# Mutations in a nanobody directed at a Bacteroidota dehydratase

The target was 3-hydroxyacyl-[acyl-carrier-protein] dehydratase from Bacteroidota.

Target sequence: MLIPHFYSVKEFNFTDNQLKSIIELNPEHDVFKGHFPNNPVTPGVCMLQILKELTEQATNTNLFIKECSNVKFMALINPEVNPILEITIDINPLEENFKIKASASFNETVALKVNALLTQQL

Starting nanobody, numbered sequentially along the chain: QVQLVESGGGLVQAGGSLRLSCVVSGSITSGTVLGWYRQAPGKQRELVAAILYYGAKIYVDSVKGRFTISKDNAKKTVYLQMNSLKPEDTADYFCNLLNLADGGKSVWGQGTQVTVSS

This is the structural model for those sequences.
Amino acid sequence: MLIPHFYSVKEFNFTDNQLKSIIELNPEHDVFKGHFPNNPVTPGVCMLQILKELTEQATNTNLFIKECSNVKFMALINPEVNPILEITIDINPLEENFKIKASASFNETVALKVNALLTQQL
Amino acid sequence: QVQLVESGGGLVQAGGSLRLSCVVSGSITSGTVLGWYRQAPGKQRELVAAILYYGAKIYVDSVKGRFTISKDNAKKTVYLQMNSLKPEDTADYFCNLLNLADGGKSVWGQGTQVTVSS
Repeated sequence: MLIPHFYSVKEFNFTDNQLKSIIELNPEHDVFKGHFPNNPVTPGVCMLQILKELTEQATNTNLFIKECSNVKFMALINPEVNPILEITIDINPLEENFKIKASASFNETVALKVNALLTQQL
Repeated sequence: QVQLVESGGGLVQAGGSLRLSCVVSGSITSGTVLGWYRQAPGKQRELVAAILYYGAKIYVDSVKGRFTISKDNAKKTVYLQMNSLKPEDTADYFCNLLNLADGGKSVWGQGTQVTVSS
């Protein structure tokens, strides 16, 4: 993982081109000191990085986010209050690439939805 | 030390355009994500657009098709071209540098105000 100790994977289940995973954010991570002092909010870019890394693990492939479509941040993720995230990623092969449709949730609140194209080549 | 200085904000009528600039001083290392965020009064700061360290561009749905993020590596400058501006785009706009390879550390500029009048 590119940002060490930022999150840990608690459950990982990839079947029928769908990943369901549970992750735990580290609320003590230095990322949250700059985003934002005394008000930790998980950066949207870091969430995208997590989704890419989970997809890489599910497909056993090194990937790059080539483009994102329909990026919606629907609720703030405070890692001190809601460190446990439920992640769902529909991973659809497209030639040598993958189209993904991902969501992240806590306590049945959907916080993030992303459609993206992930590629093996830049 | 890395410093970010934004410019280009101002007052503009709805439907108008502005171009924001963010000059980066200091060294930019690999793994760096450059982005624009905005904060309306009484609201939390939110992502608007970002350039990933390998060049891919990301836009939130509310600005996609209207805003374009770009960079000039020779000038160490990140731009946000904002077209078809709406009153809802009124906010302080902040440049951000996020180093994914260095523990996810962030650097922020002081911001530049954009006001879109109806």

All structures and binding effects described here were computed, and none was measured.

Mutant 1. Gly103Pro, in CDR3, left predicted binding essentially unchanged. Glycine had grazed target Ile3, His29 and Val31, and proline stayed marginally in touch with His29 and Val31. This peripheral position appeared to tolerate a more rigid backbone without benefiting from it. The starting design remained the reference.

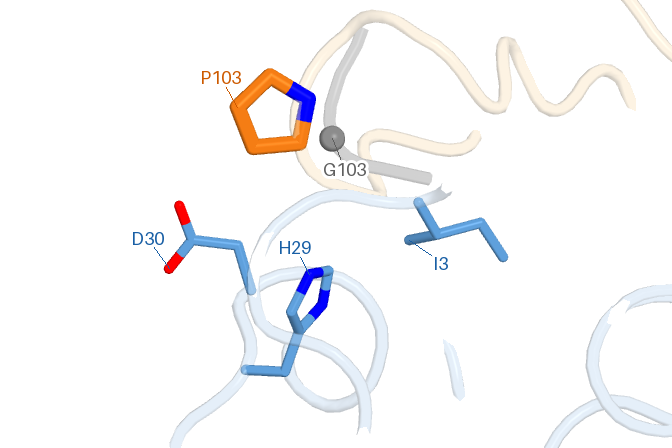
Gly103Pro is shown near target Ile3, His29 and Asp30, with the old residue in gray, the new one in orange and the target's residues in blue. The close-ups each come from a single predicted structure, whose polar contacts are dashed; the text goes by what most predictions agree on, which may be fewer bonds.

Mutant 2. Ala56Ile/Ile58Thr, in CDR2, was computed to be strongly unfavorable and was dropped. In the reference, Ala56 lay against target Lys66, and Ile58 against target Leu48 and Cys68. The mutant could not be placed reliably on the target. Crowding at 56 or added polarity at the hydrophobic contact of 58 could have been responsible.

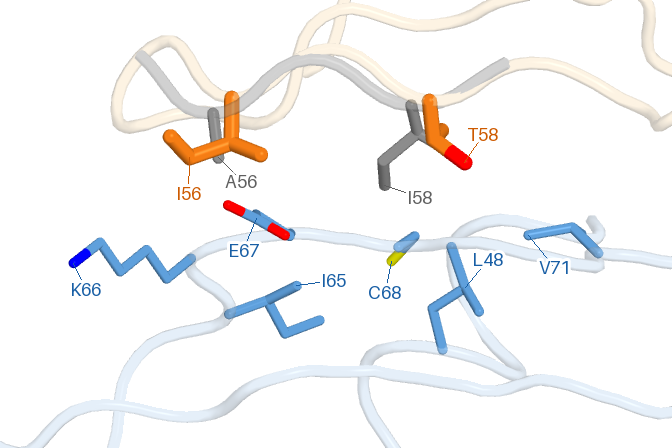
Ala56Ile/Ile58Thr is shown with target Leu48, Ile65, Lys66, Cys68 and Val71.

Mutant 3. For Ala101Trp/Gly104Trp, the predicted effect was strongly negative. The original CDR3 residues had only skimmed the target, Ala101 at Leu2 and Gly104 at Ile3 and Val31. No dependable complex was modelled with the tryptophans, whose bulk may have disturbed the loop. Neither was kept.

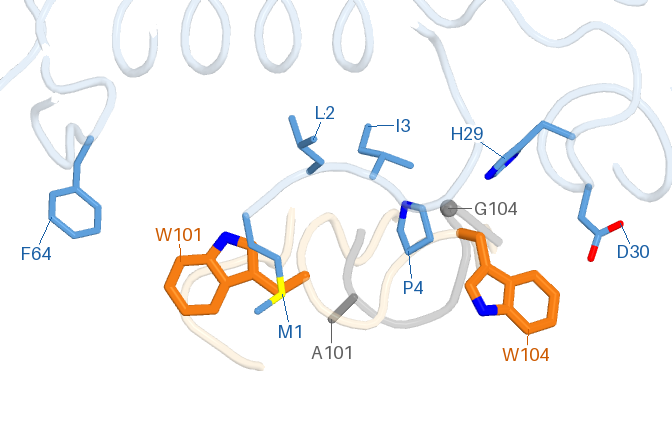
Ala101Trp/Gly104Trp is shown with target Leu2, Ile3, His29 and Asp30.

Mutant 4. Predicted binding was reduced by Tyr59Phe/Ser106Ala, and the reference stood. CDR2 position 59 brushed target Val71 with either ring. In CDR3, Ser106 had been at the edge of target Gly34, whereas alanine rested against target His35. Binder Leu98 shifted its contact from target Val45 to Val31, and binder Leu100 gained target Gln49. These contacts did not explain the decline.

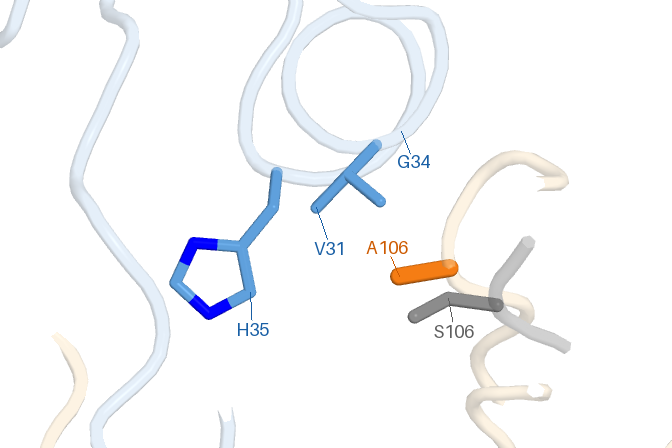
Ser106Ala is shown with target Val31, Gly34 and His35.

Mutant 5. Val33Ile, in CDR1, was expected to help and became the reference. Both side chains contacted Val45 in a target helix, and the extra carbon of isoleucine probably filled the space beside this hydrophobic residue better. Binder Ser106 also settled against target Gly34, while binder Leu98 loosened its contact with target Val45.

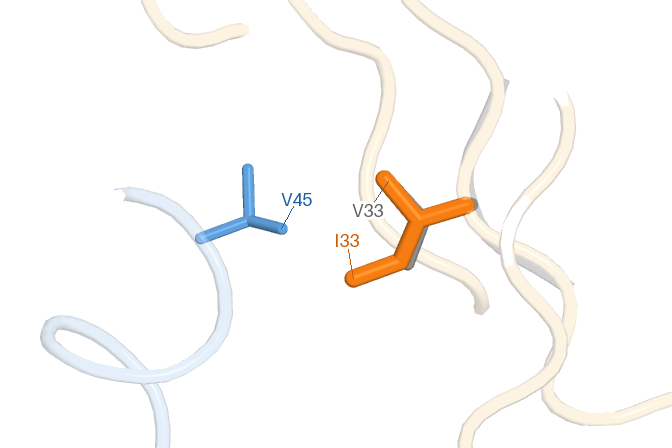
Val33Ile is shown beside target Val45.

Mutant 6. Tyr54Gly/Gly104Val greatly reduced predicted binding and was discarded. In CDR2, Tyr54 had lain against target Phe64, Ile65 and Leu122 and hydrogen-bonded to the Ile65 backbone. Glycine retained only traces of this contact, and binder Asp61 lost its hydrogen bonds to the target Val71 backbone. Val104 made new contact with target His29 and Val31, and binder Tyr53 bonded to target Gln49. Loss of the aromatic ring plausibly outweighed these gains, although it was not tested alone.

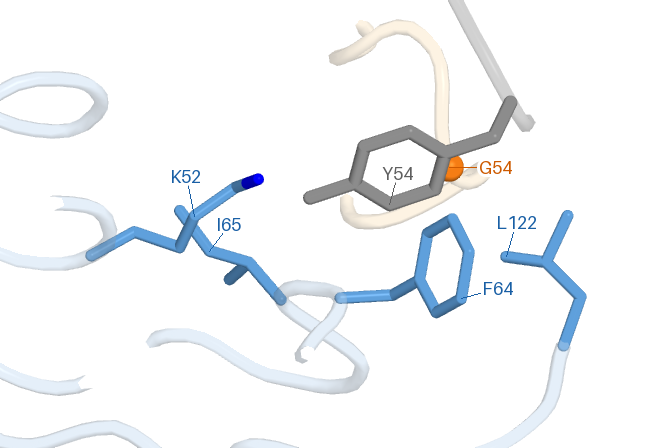
Tyr54Gly is shown with target Phe64, Ile65 and Leu122.

Mutant 7. Ala56Ser/Leu98Asn was expected to hurt badly and was not retained. Ala56 had contacted target Lys66, and Leu98 in CDR3 had lightly touched the helical target residues Val45 and Cys46. The mutant's position on the target was uncertain. An amide would be poorly suited to the nonpolar surroundings of 98, but its effect could not be separated from that of the serine.

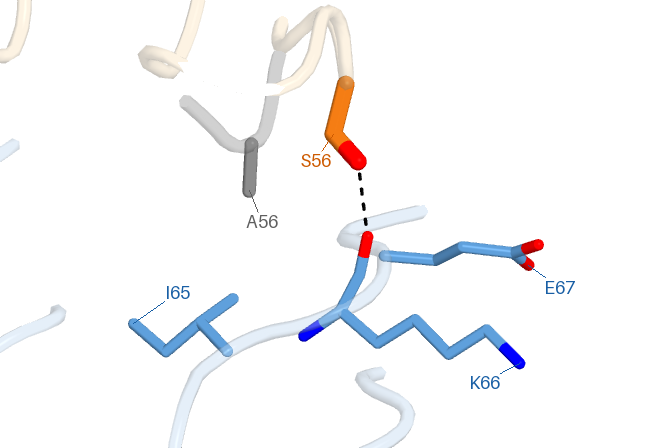
Ala56Ser is shown with target Ile65, Lys66 and Glu67.

Mutant 8. Ala101Phe was computed to be highly unfavorable, leaving the reference in place. Phenylalanine made fuller contact with target Leu2 than alanine had. However, binder Tyr53 lost its own contact with Leu2, and binder Asp61 lost contact with target Asn70 and a hydrogen bond to the target Val71 backbone. As in mutant 3, a large ring at 101 may have interfered with the overall fit.

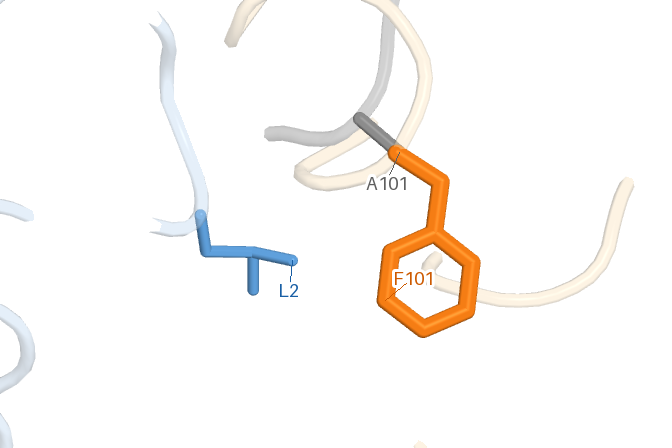
Ala101Phe is shown beside target Leu2.

Mutant 9. With Tyr59Val/Ser106Thr, predicted binding stayed about the same, and the pair was not adopted. Val59 gave up the tyrosine's faint contact with target Val71, while Thr106 sat against target Gly34 as serine had. Binder Lys64 lost its hydrogen bond to the target Cys68 backbone. Neither that bond nor the ring at 59 appeared essential.

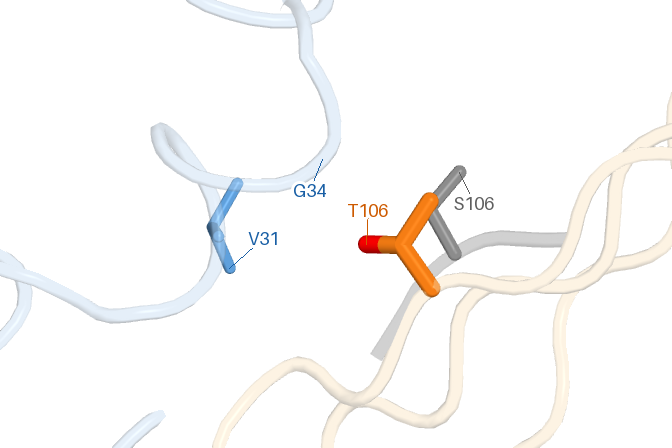
Ser106Thr is shown with target Val31 and Gly34.

Mutant 10. Leu98Gly had a large negative predicted effect and was rejected. Although leucine had made only light contact with target Val45 and Cys46, removing its side chain left no credible model of the complex. Together with mutant 7, this suggested that a hydrophobic side chain at 98 filled space at the interface or supported the shape of CDR3.

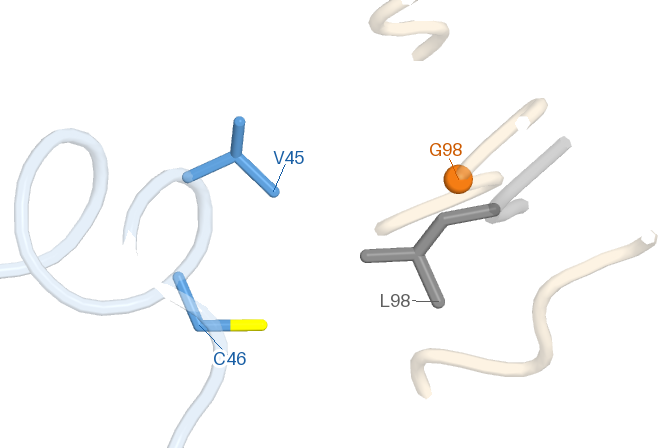
Leu98Gly is shown with target Val45 and Cys46.

Mutant 11. Predicted binding fell sharply with Leu52Lys/Tyr54Asn, which was set aside. Both original CDR2 residues had contacted Ile65 on a target strand, and Tyr54 had also covered target Phe64 and Leu122. No reliable binding arrangement emerged for the mutant. A charged residue and a small polar one were probably a poor match for this hydrophobic patch.

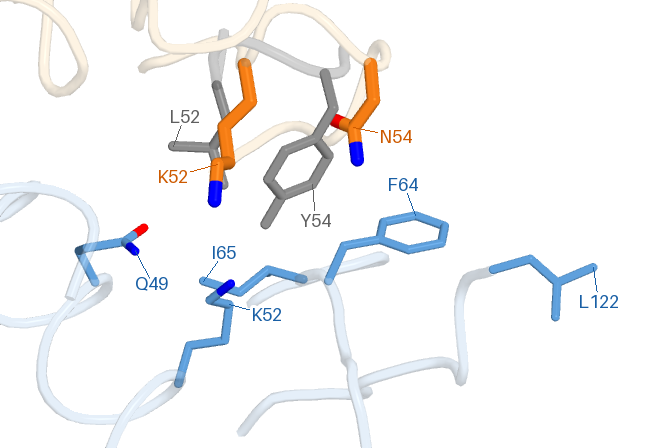
Leu52Lys/Tyr54Asn is shown with target Gln49, Lys52, Phe64, Ile65 and Leu122.

Mutant 12. Leu100Asn/Gly104Tyr was computed to be markedly unfavorable, and the reference was kept. Leu100 in CDR3 had rested against target Leu2, Ile3 and Gln49, whereas asparagine made no consistent contact. Tyr104 reached target Leu2 and Ile3, in place of glycine's slight contact with target Val31. The ring either failed to make up for the leucine or was itself disruptive.

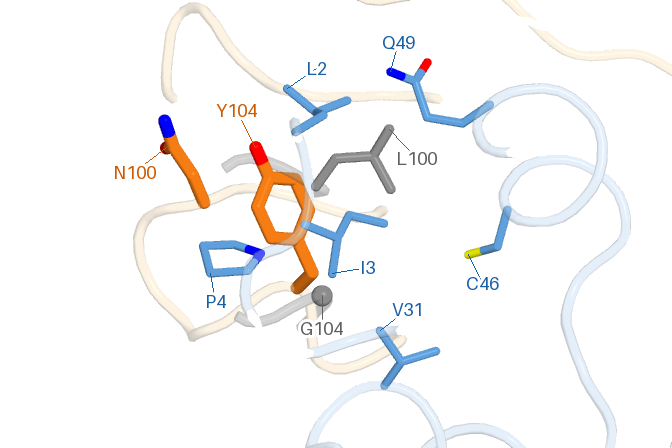
Leu100Asn/Gly104Tyr is shown with target Leu2, Ile3, Val31 and Gln49.

Mutant 13. Ile58Val/Ser106Val improved predicted binding, and both mutations joined Ile33 in the new reference. Val58 preserved the isoleucine's contacts with target Leu48 and Cys68. Val106 kept target Gly34 and added target Val31, a suitable partner for a nonpolar side chain. Binder Leu98 also came to rest against target Val31, Pro43 and Cys46. The new contacts pointed toward position 106, although this pair alone could not assign the gain.

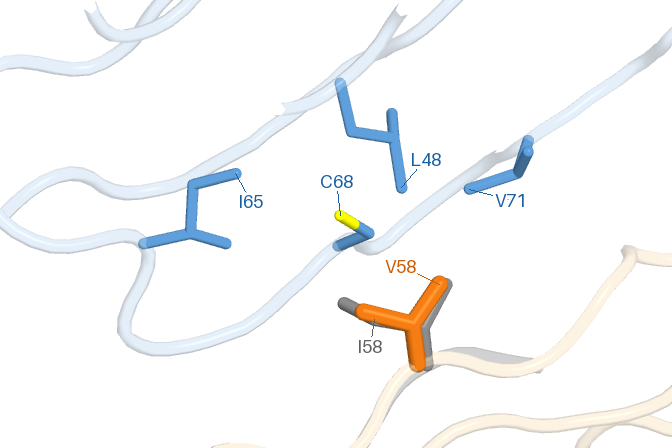
Ile58Val is shown with target Leu48, Ile65, Cys68 and Val71.

Mutant 14. The predicted effect of Tyr54Phe/Leu100Val was strongly negative, so neither mutation was carried forward. Phe54 remained against target Phe64 and Leu122 but lost both the contact and the backbone hydrogen bond with target Ile65. The shorter Val100 kept target Leu2 and Ile3 but no longer reached Gln49, and binder Leu98 lost target Val31. Hydrophobic character alone seemed insufficient: the hydroxyl at 54, the reach at 100, or both probably mattered.

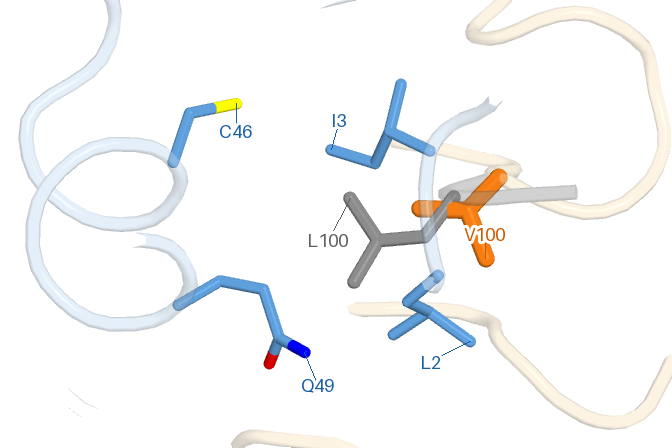
Leu100Val is shown with target Leu2, Ile3, Cys46 and Gln49.

Mutant 15. Ile33Val/Val58Tyr was expected to hurt severely and was abandoned. Ile33 had contacted target Val45, and Val58 had contacted target Leu48 and Cys68. The mutant could not be positioned with confidence. Because Val33 had been compatible with a modelled complex in the starting design, the likelier cause was a tyrosine too large for the space at 58.

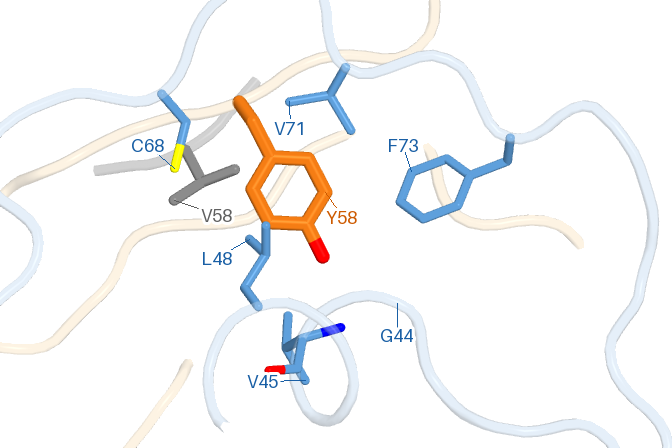
Val58Tyr is shown with target Val45, Leu48, Cys68, Val71 and Phe73.

Mutant 16. Val106Ala reduced predicted binding substantially, and valine was retained. Alanine still contacted target Gly34 but fell short of Val31. Binder Leu98 lost target Val31, Pro43 and Cys46, the contacts it had gained in mutant 13. This single mutation isolated the value of Val106, which probably both covered target Val31 and helped to position Leu98.

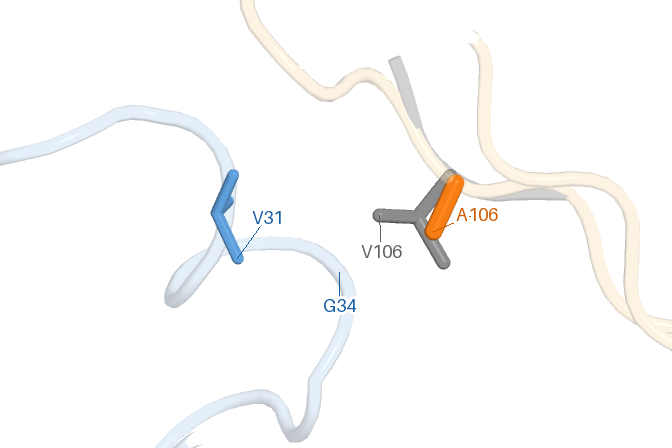
Val106Ala is shown with target Val31 and Gly34.

Mutant 17. Ile33Tyr/Val58Ile was computed to be favorable and became the reference. Tyr33 maintained the contact with target Val45 and added a hydrogen bond to target Gln49, which isoleucine could not offer. Ile58 extended the valine's contacts with target Leu48 and Cys68 to target Val71 and Phe73. Binder Tyr37 gained contact with target Phe36, and binder Tyr54 exchanged its hydrogen bond to the target Ile65 backbone for one to target Gln121. Either mutation, or both, could have supplied the gain.

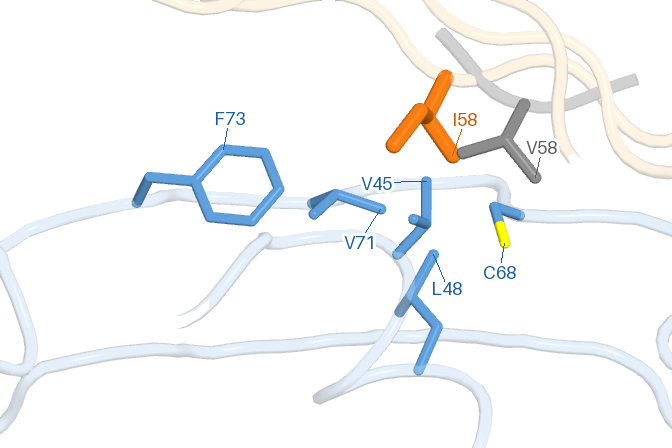
Val58Ile is shown with target Val45, Leu48, Cys68, Val71 and Phe73.

Mutant 17 was the best design overall, with a confidently modelled interface and predicted binding much improved over the start. Because position 58 had returned to isoleucine, the net change was Val33Tyr/Ser106Val.

Final sequence: QVQLVESGGGLVQAGGSLRLSCVVSGSITSGTYLGWYRQAPGKQRELVAAILYYGAKIYVDSVKGRFTISKDNAKKTVYLQMNSLKPEDTADYFCNLLNLADGGKVVWGQGTQVTVSS

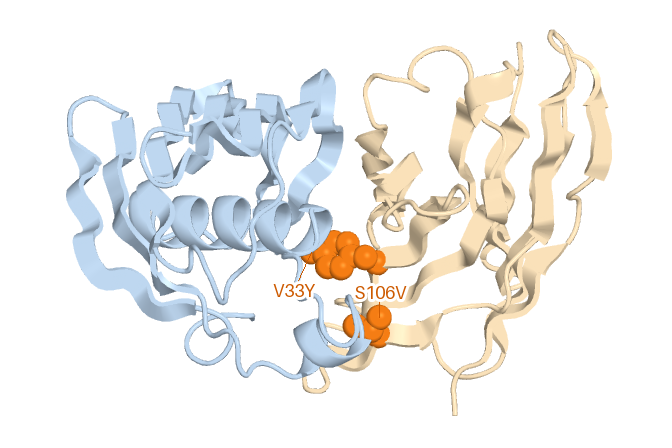
The final complex is shown with the target in pale blue, the binder in pale orange and the side chains that differ from the start as orange spheres.

For this target, the predictions favored hydrophobic side chains of well-matched size, supplemented by hydrogen bonds. Facing the target helices, they favored Tyr33 against Val45 and Gln49, Leu98 against Pro43 and Val45, and Val106 against Val31 and Gly34. Leu100 linked target Leu2 and Gln49. Along the target strands, they favored Leu52 and a small Ala56 beside Ile65, Tyr54 against Phe64 with a hydrogen bond to nearby Gln121, and a branched aliphatic residue at 58 among Leu48, Cys68, Val71 and Phe73.

The final interface also drew on binder positions that were never varied. Tyr37, Arg45 and Trp108 surrounded target Phe36, Leu47 contacted target Phe73, Gln44 hydrogen-bonded to target Asn39, and Asp61 formed a salt bridge with target Lys72.

The predictions most clearly disfavored glycine at binder position 98, alanine at 106 and a large aromatic residue at 101. Evidence from paired mutations, which was less certain, argued against polar replacements at 52, 58, 98 and 100, shortening Leu100, replacing Tyr54 or Ala56, placing tyrosine at 58 and enlarging Gly104.